# Reading an antibody interface on aspartate 1-decarboxylase

A glutamate projected from a helix of the target, aspartate 1-decarboxylase, into a cluster of tyrosines on the light chain of an antibody Fv. Beside it ran a target loop rich in proline, alanine and glycine, which both antibody chains touched.

Target sequence: MLRKLLKSKLHRATLTGAELHYEGSLGVDEDLLKAAGLQPNEAVHVWNVNNGSRLQTYVVPAPAGSGAVCLYGSVARKGQAGDVVIIAAFGWMDEEEARVHRPQVVLLGEGNQVKAVR

Starting design: VH: EVQLVQSGAEVKKPGASVKVSCKASGYSFISSVFHWVRQAPGQGLEWIGYIVPIAGKITYRRKFQGRVTMTADTSTSTVYMELSSLRSEDTAVYYCARIPGENYLSWAMDYWGQGTLVTVSS VL: DVQVTQSPSSLSASVGDRVTITCRSSQSLLYYYGNTYLSWYLHKPGKAPQLLIYEVSKRASGVPDRFSGSGSGTDFTLTISSLQPEDFATYYCQQYLKGTLTFGQGTKVEIK

This is the structural model for those sequences.
């Protein structure tokens, strides 16, 4: 049996932009992607704390150290710069993987700096 | 339509401070990244640092750490760069440059202010 | 500290000439997802710098087709296929890696 479990998340990222006229994606600072174990084109859910909206998209790299977290394309209608979001990735795991799995939670602080990793 | 207008030329004595302003218009200030770059006479371009106002992120080039302070005022759409303990080698044209939010992925400065001449002389 | 070095420091050329400027980085600019943040600027006295090329080879909006960029890793090239009168200027490469941004020393392109 495969179970769908939370793989990792970026908790309380501040959106740095929302750009409608780009190919749909979520641009994320490469250091944040690495901290959350996210690969380019990996699917994510984005939960907007400010307006309650939820969306699915994929991540693309933004320059490391930039602090960038930006909505691109049609999903840009779901937020604006300054909104706080939770970015969550899920994975399918067999019973053995699920039994020992611990989700990787990256807590963000000011400037979208990594505050803690759990 | 996107414009960056900087404060006027300044003449300072060694040991003083200078604060250069850069007012943005024609686009969203809050979602932009602002860089400061200078050019001393006869020299090339030199990066000083950047500020990301919406995220509260500031990064200074190590050479300037401890002498430079960057701030932003969202109510006036203005970023500031203050350089203290001025020396004659700080004589330069200081530029602000902007990366709009849609260009975060490129990390390229496509909008520049007109420049501010700061002269440090006895 | 990532440094970039341009070659040549200056050159003389005529209108219509093909011009090639190189930029060498002190370390690879390839980041762990394959992105490379290298840009080229044109700068004339009394004017602000103008972005020409970003991400190695992408032309900025409004930049003519005669400008092209190439390269990877540590070695990068700006090419002007047919030099025009307005192209006599100083050219800078610029790198970004891990929060550090530096310019090359510049290449002055002068009329012969």

All structures and outcomes here were computed, and none came from a binding experiment. HC and LC denote the antibody's heavy and light chains, each numbered sequentially rather than by an antibody convention. The glutamate was target Glu30, and the loop included target Pro63 to Gly67. Each variant was made from the current lead and compared with it.

## The edges of the Pro63 loop

HC K57L replaced a CDR-H2 lysine that rested against target Ser66. The variant ranked worse and was set aside. Its pose was too uncertain to assign contacts, though leucine may have been a poor partner for a loop offering a hydroxyl and exposed backbone.

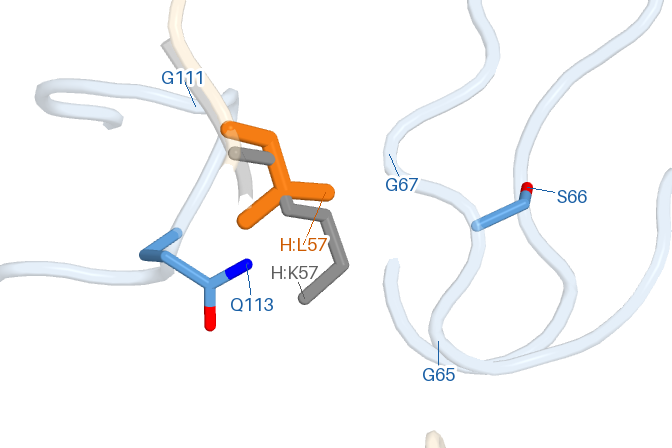
HC K57L is shown near target Gly65, Ser66 and Gly67, with the old side chain gray, the new one orange and target residues blue. Only one of the repeated predictions is pictured each time, with dashes for its possible hydrogen bonds; the text follows the consensus of the predictions, so the two can differ.

LC Y31D changed a CDR-L1 tyrosine that lay against target Glu30 and Ala64 and hydrogen-bonded to target Asp31. Predicted binding improved, making this the current lead. The new aspartate sat near the like charge of Glu30, and LC Tyr32 lost its own hydrogen bond to target Asp31. Both would normally be unfavorable, so the contacts did not explain the gain.

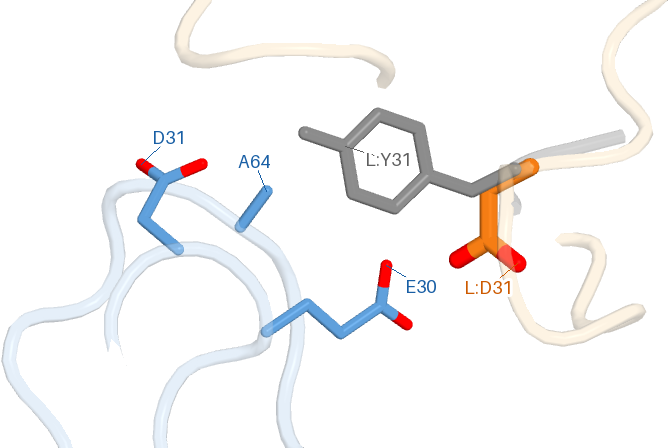
LC Y31D is shown with target Glu30, Asp31 and Ala64.

HC W107F shrank a CDR-H3 aromatic side chain that covered target Pro63 and Ser66. The change was predicted to be neutral, and tryptophan stayed. Phenylalanine reached the same residues, suggesting that a single ring supplied enough surface.

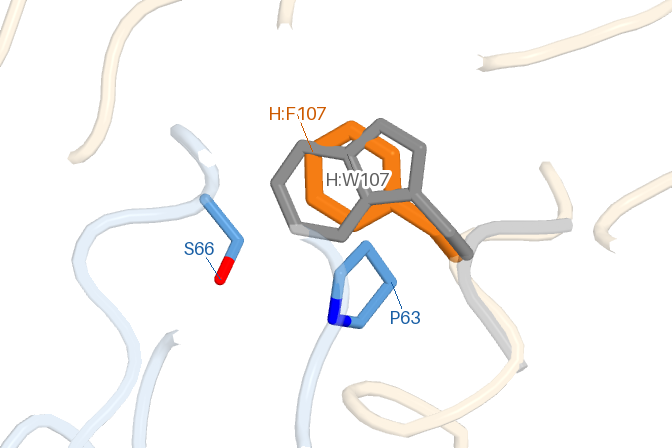
HC W107F is shown beside target Pro63 and Ser66.

## The heavy chain near target Glu19

HC G101D added an acidic side chain to a CDR-H3 glycine whose backbone hydrogen-bonded to target Tyr72. It ranked far worse and was dropped. No reliable pose emerged, but a carboxylate here might have been repelled by nearby target Glu19 or disturbed the loop's shape.

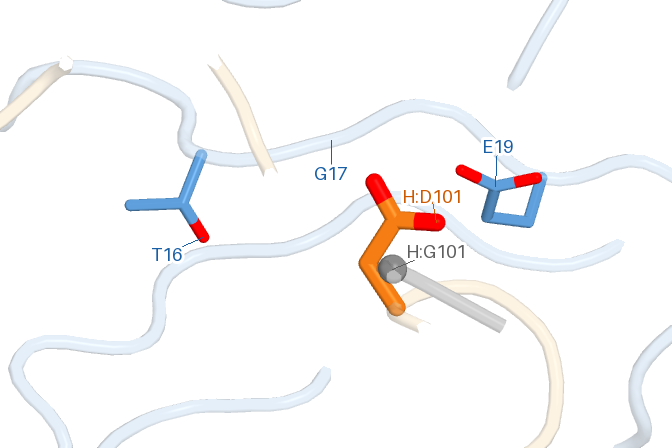
HC G101D, laid onto the earlier design's pose, is shown with target Thr16, Gly17 and Glu19.

HC S31G removed a CDR-H1 side chain that only grazed target Thr16, Gly17, Glu19 and Ala81. Predicted binding was essentially unchanged, so serine remained. Glycine just brushed Thr16, consistent with a peripheral position that contributed little.

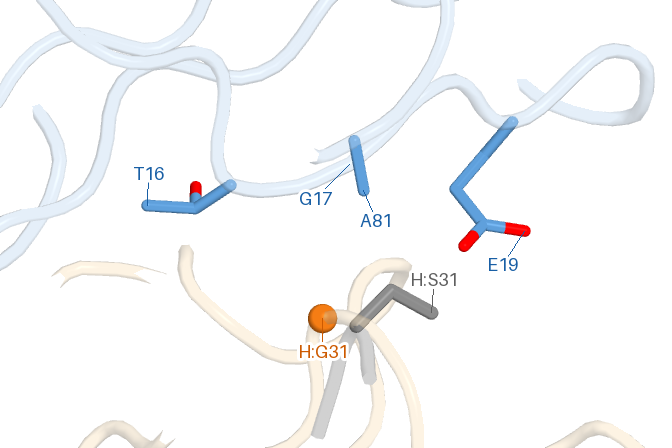
HC S31G is shown with target Thr16, Gly17, Glu19 and Ala81.

## CDR-L1 along the target helix

LC Y33E replaced a tyrosine that nestled among target Glu30, Leu33, Pro40 and Pro61 and hydrogen-bonded to the backbone of target Lys34 and Leu38. The change was predicted to be strongly deleterious and was not kept. The complex could not be placed with confidence. Glutamate probably suited neither the nonpolar neighbors nor the charge of Glu30.

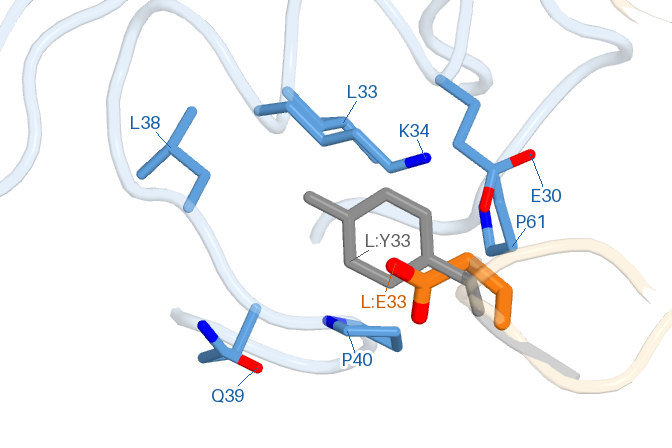
LC Y33E is shown among target Glu30, Leu33, Lys34, Leu38, Pro40 and Pro61.

LC Y37M exchanged a tyrosine lying against target Pro63 for methionine. This variant was far inferior by the score, and the tyrosine stayed. There was no dependable pose to inspect. Aromatic faces often pair well with proline rings, an arrangement that a flexible methionine may have failed to reproduce.

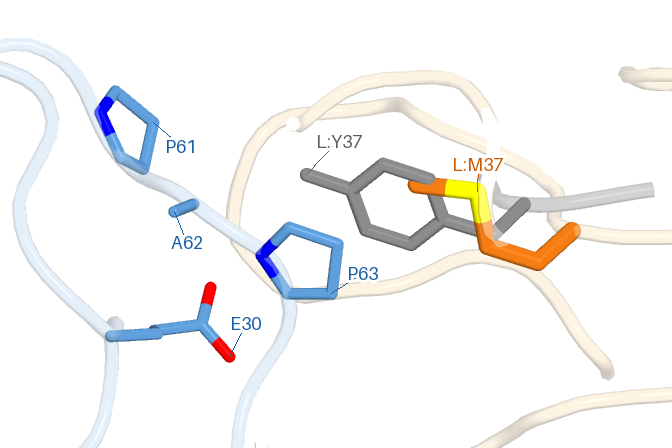
LC Y37M is shown with target Glu30, Pro61, Ala62 and Pro63.

LC Y33L put leucine in place of the tyrosine that sat against target Leu33, Pro40 and Pro61 and bonded to the nearby backbone. Predicted binding was greatly reduced, and the current lead stood. Again the pose was uncertain. Taken with the glutamate result, this suggested that hydrophobicity alone was insufficient and that the site needed tyrosine's ring, its hydroxyl or both.

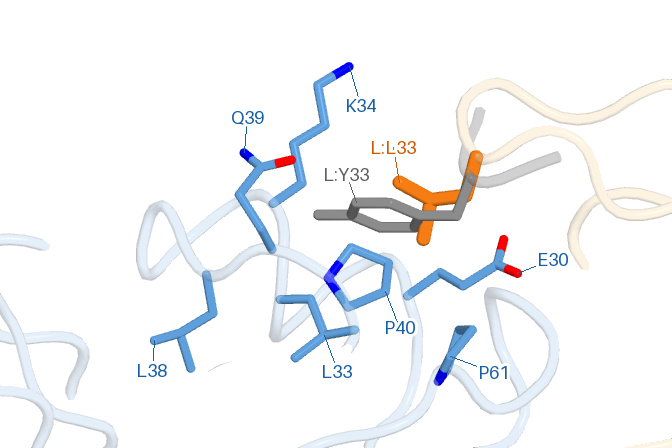
LC Y33L is shown among target Glu30, Leu33, Lys34, Leu38, Pro40 and Pro61.

## Opposite target Glu19 and Glu30

HC G101P/LC D31S altered both chains. The glycine had bonded through its backbone to target Tyr72, while the aspartate had sat close to target Glu30. The pair ranked better and became the current lead.

HC Pro101 kept the backbone bond and pressed against target Glu19, a contact that HC Glu102 gave up. LC Ser31 hydrogen-bonded to Glu30, as did the backbone of LC Tyr32. HC Tyr104 also gained a bond to the backbone of target Thr16, and LC Tyr33 reached target Gln39. Serine plausibly relieved charge repulsion, and proline may have stiffened CDR-H3, but neither change was tested alone, so the credit could not be divided.

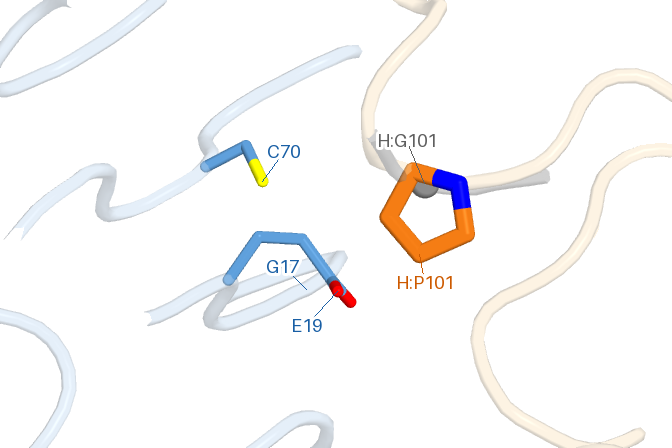
HC G101P is shown with target Gly17, Glu19 and Cys70.

## CDR-H2 and CDR-H3 across the target loops

HC K57E reversed the charge of a lysine that by now touched target Gly65, Ser66, Gly67 and Gly111 and hydrogen-bonded to the Gly65 backbone. Predicted binding was reduced, so lysine was retained. Glutamate made only glancing contact with those residues and target Gln113. Neither it nor leucine could donate a side-chain hydrogen bond, which suggested that lysine's reach and amino group suited this stretch of backbone.

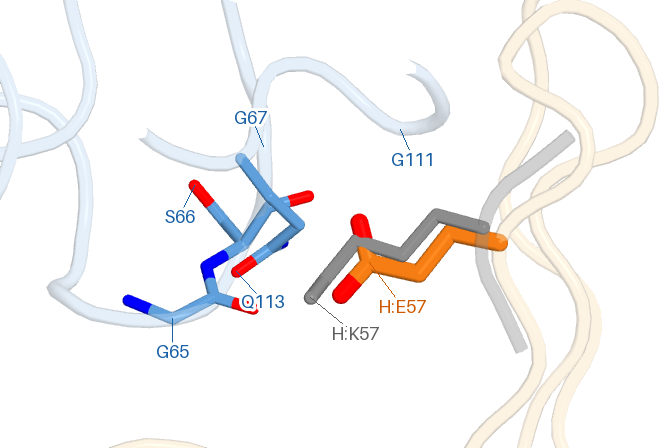
HC K57E is shown with target Gly65, Ser66, Gly67, Gly111 and Gln113.

HC P101Y replaced the proline that met target Glu19 and bonded through its backbone to target Tyr72. The variant ranked worse, leaving proline in place. Tyrosine still touched Glu19, but the Tyr72 bond disappeared, along with the bond from HC Tyr104 to target Thr16. Together with the aspartate result, this pointed to a position where bulk or negative charge upset the loop's fit.

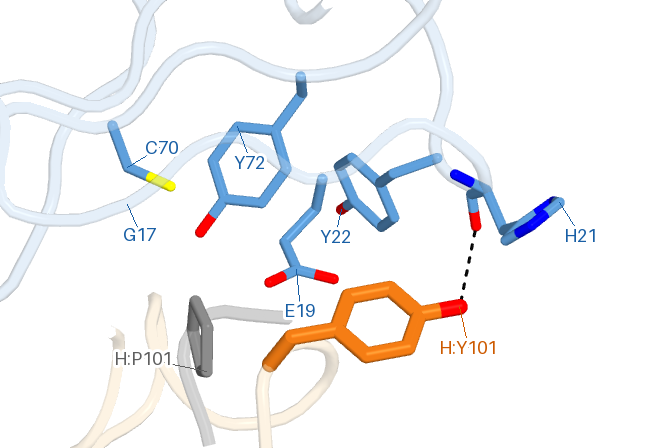
HC P101Y is shown with target Glu19, His21, Tyr22, Cys70 and Tyr72.

HC A55I enlarged a CDR-H2 alanine that touched target Gly111 and shared a backbone-to-backbone hydrogen bond with it. The change was predicted to be beneficial and was carried forward. Isoleucine preserved those contacts and extended to target Thr14, Thr16 and Gly67. Its branched side chain probably filled space that alanine had left empty. That apparently outweighed losses at HC Lys57, which gave up its bond to target Gly65 and its contacts with Gly67 and Gly111.

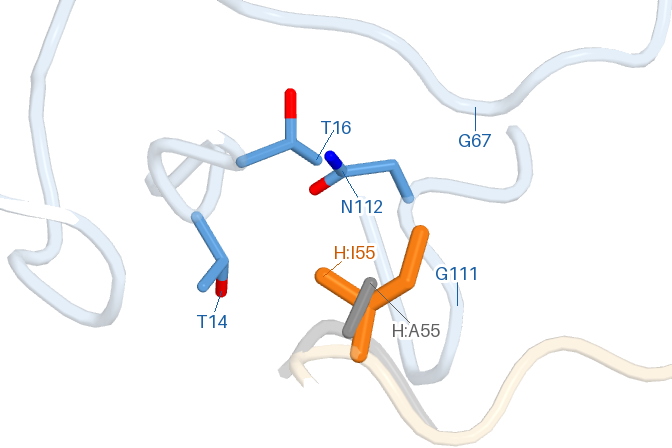
HC A55I is shown with target Thr14, Thr16, Gly67, Gly111 and Asn112.

## CDR-H1 and the flanks of CDR-H3

HC I30T introduced a smaller, polar residue where isoleucine had no consistent contact with the target. It ranked about the same and was not adopted. Threonine found no lasting partner either, which fitted the neutral result.

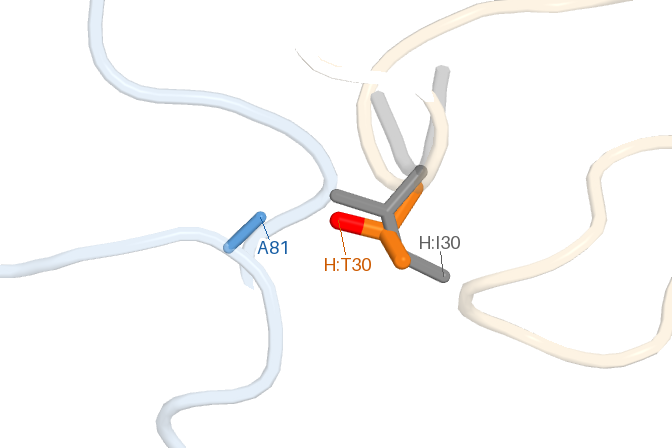
HC I30T is shown near target Ala81.

HC W107Y substituted tyrosine for the tryptophan over target Pro63 and Ser66. Predicted binding was about level with that of the current lead, which kept its tryptophan. Tyrosine held the Pro63 contact but not the one with Ser66, while LC Tyr96 gained a hydrogen bond to the Ser66 backbone. Every aromatic tried here covered Pro63, perhaps explaining why they were interchangeable.

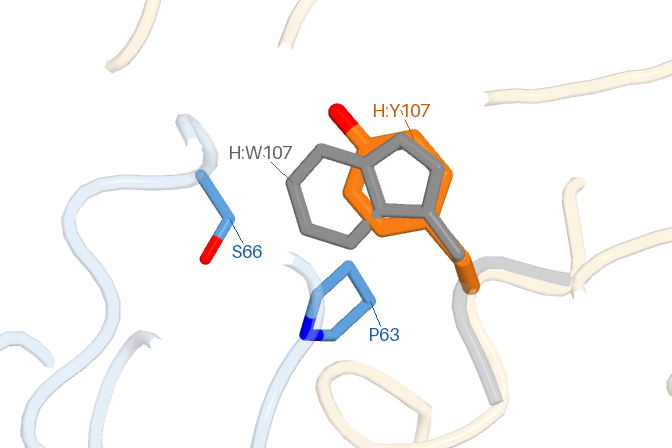
HC W107Y is shown beside target Pro63 and Ser66.

HC P100L changed a CDR-H3 proline that made no persistent contact with the target. The variant was superior by the score and became the current lead. Leucine did not engage the target either, but contacts shifted around it. HC Tyr27 hydrogen-bonded to target Glu19, HC Ile30 settled against target Ala81, and HC Lys57 regained its bond to the target Gly65 backbone, while HC Pro101 lost its contact with Glu19. The benefit was probably indirect, with removal of proline's backbone constraint letting neighboring loops adjust.

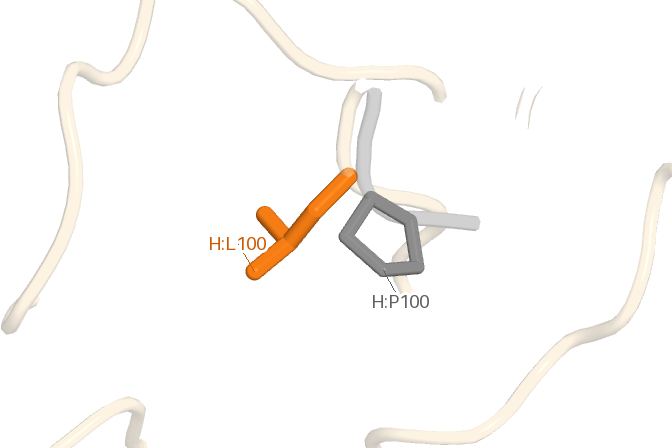
HC P100L is shown with no target residue close enough to be drawn.

## The whole interface

The best design carried HC A55I/P100L/G101P and LC Y31S, the latter reached by way of aspartate. It ranked far better than the starting design, and its interface was predicted with confidence.

Final design: VH: EVQLVQSGAEVKKPGASVKVSCKASGYSFISSVFHWVRQAPGQGLEWIGYIVPIIGKITYRRKFQGRVTMTADTSTSTVYMELSSLRSEDTAVYYCARILPENYLSWAMDYWGQGTLVTVSS VL: DVQVTQSPSSLSASVGDRVTITCRSSQSLLSYYGNTYLSWYLHKPGKAPQLLIYEVSKRASGVPDRFSGSGSGTDFTLTISSLQPEDFATYYCQQYLKGTLTFGQGTKVEIK

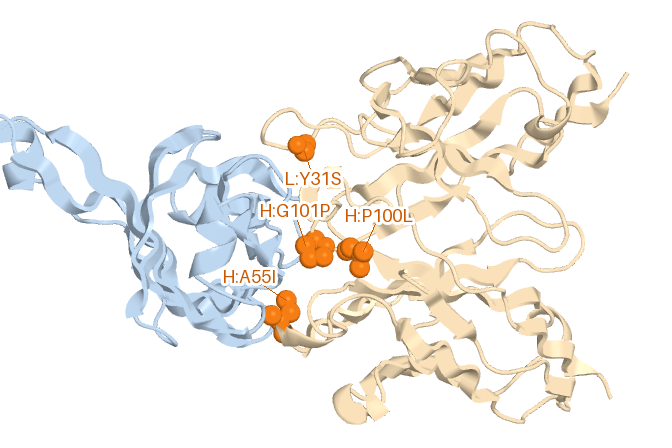
The whole final complex is shown with the target pale blue, the binder pale orange and side chains that differ from the start as orange spheres.

On the light chain, the predictions favored tyrosine at LC 33, where it combined nonpolar contact with bonds to the target backbone, and at LC 37 against target Pro63. Target Glu30 ended up surrounded by neutral hydrogen-bond donors: LC Ser31, Asn35 and Tyr37, and the backbone of LC Tyr32.

On the heavy chain, they favored a branched hydrophobic residue at HC 55 and lysine at HC 57, while any of the aromatics tried served at HC 107. CDR-H3 fared best with leucine at HC 100 and compact proline at HC 101, although that proline arrived together with LC Ser31. HC 30 and 31 tolerated the smaller residues tried.

The predictions argued against nonaromatic replacements at LC 33 and 37, leucine at HC 57 and a bulky ring at HC 101. Acidic side chains were disfavored at LC 33, HC 57 and HC 101, but aspartate outranked tyrosine at LC 31, so charge had to be judged position by position.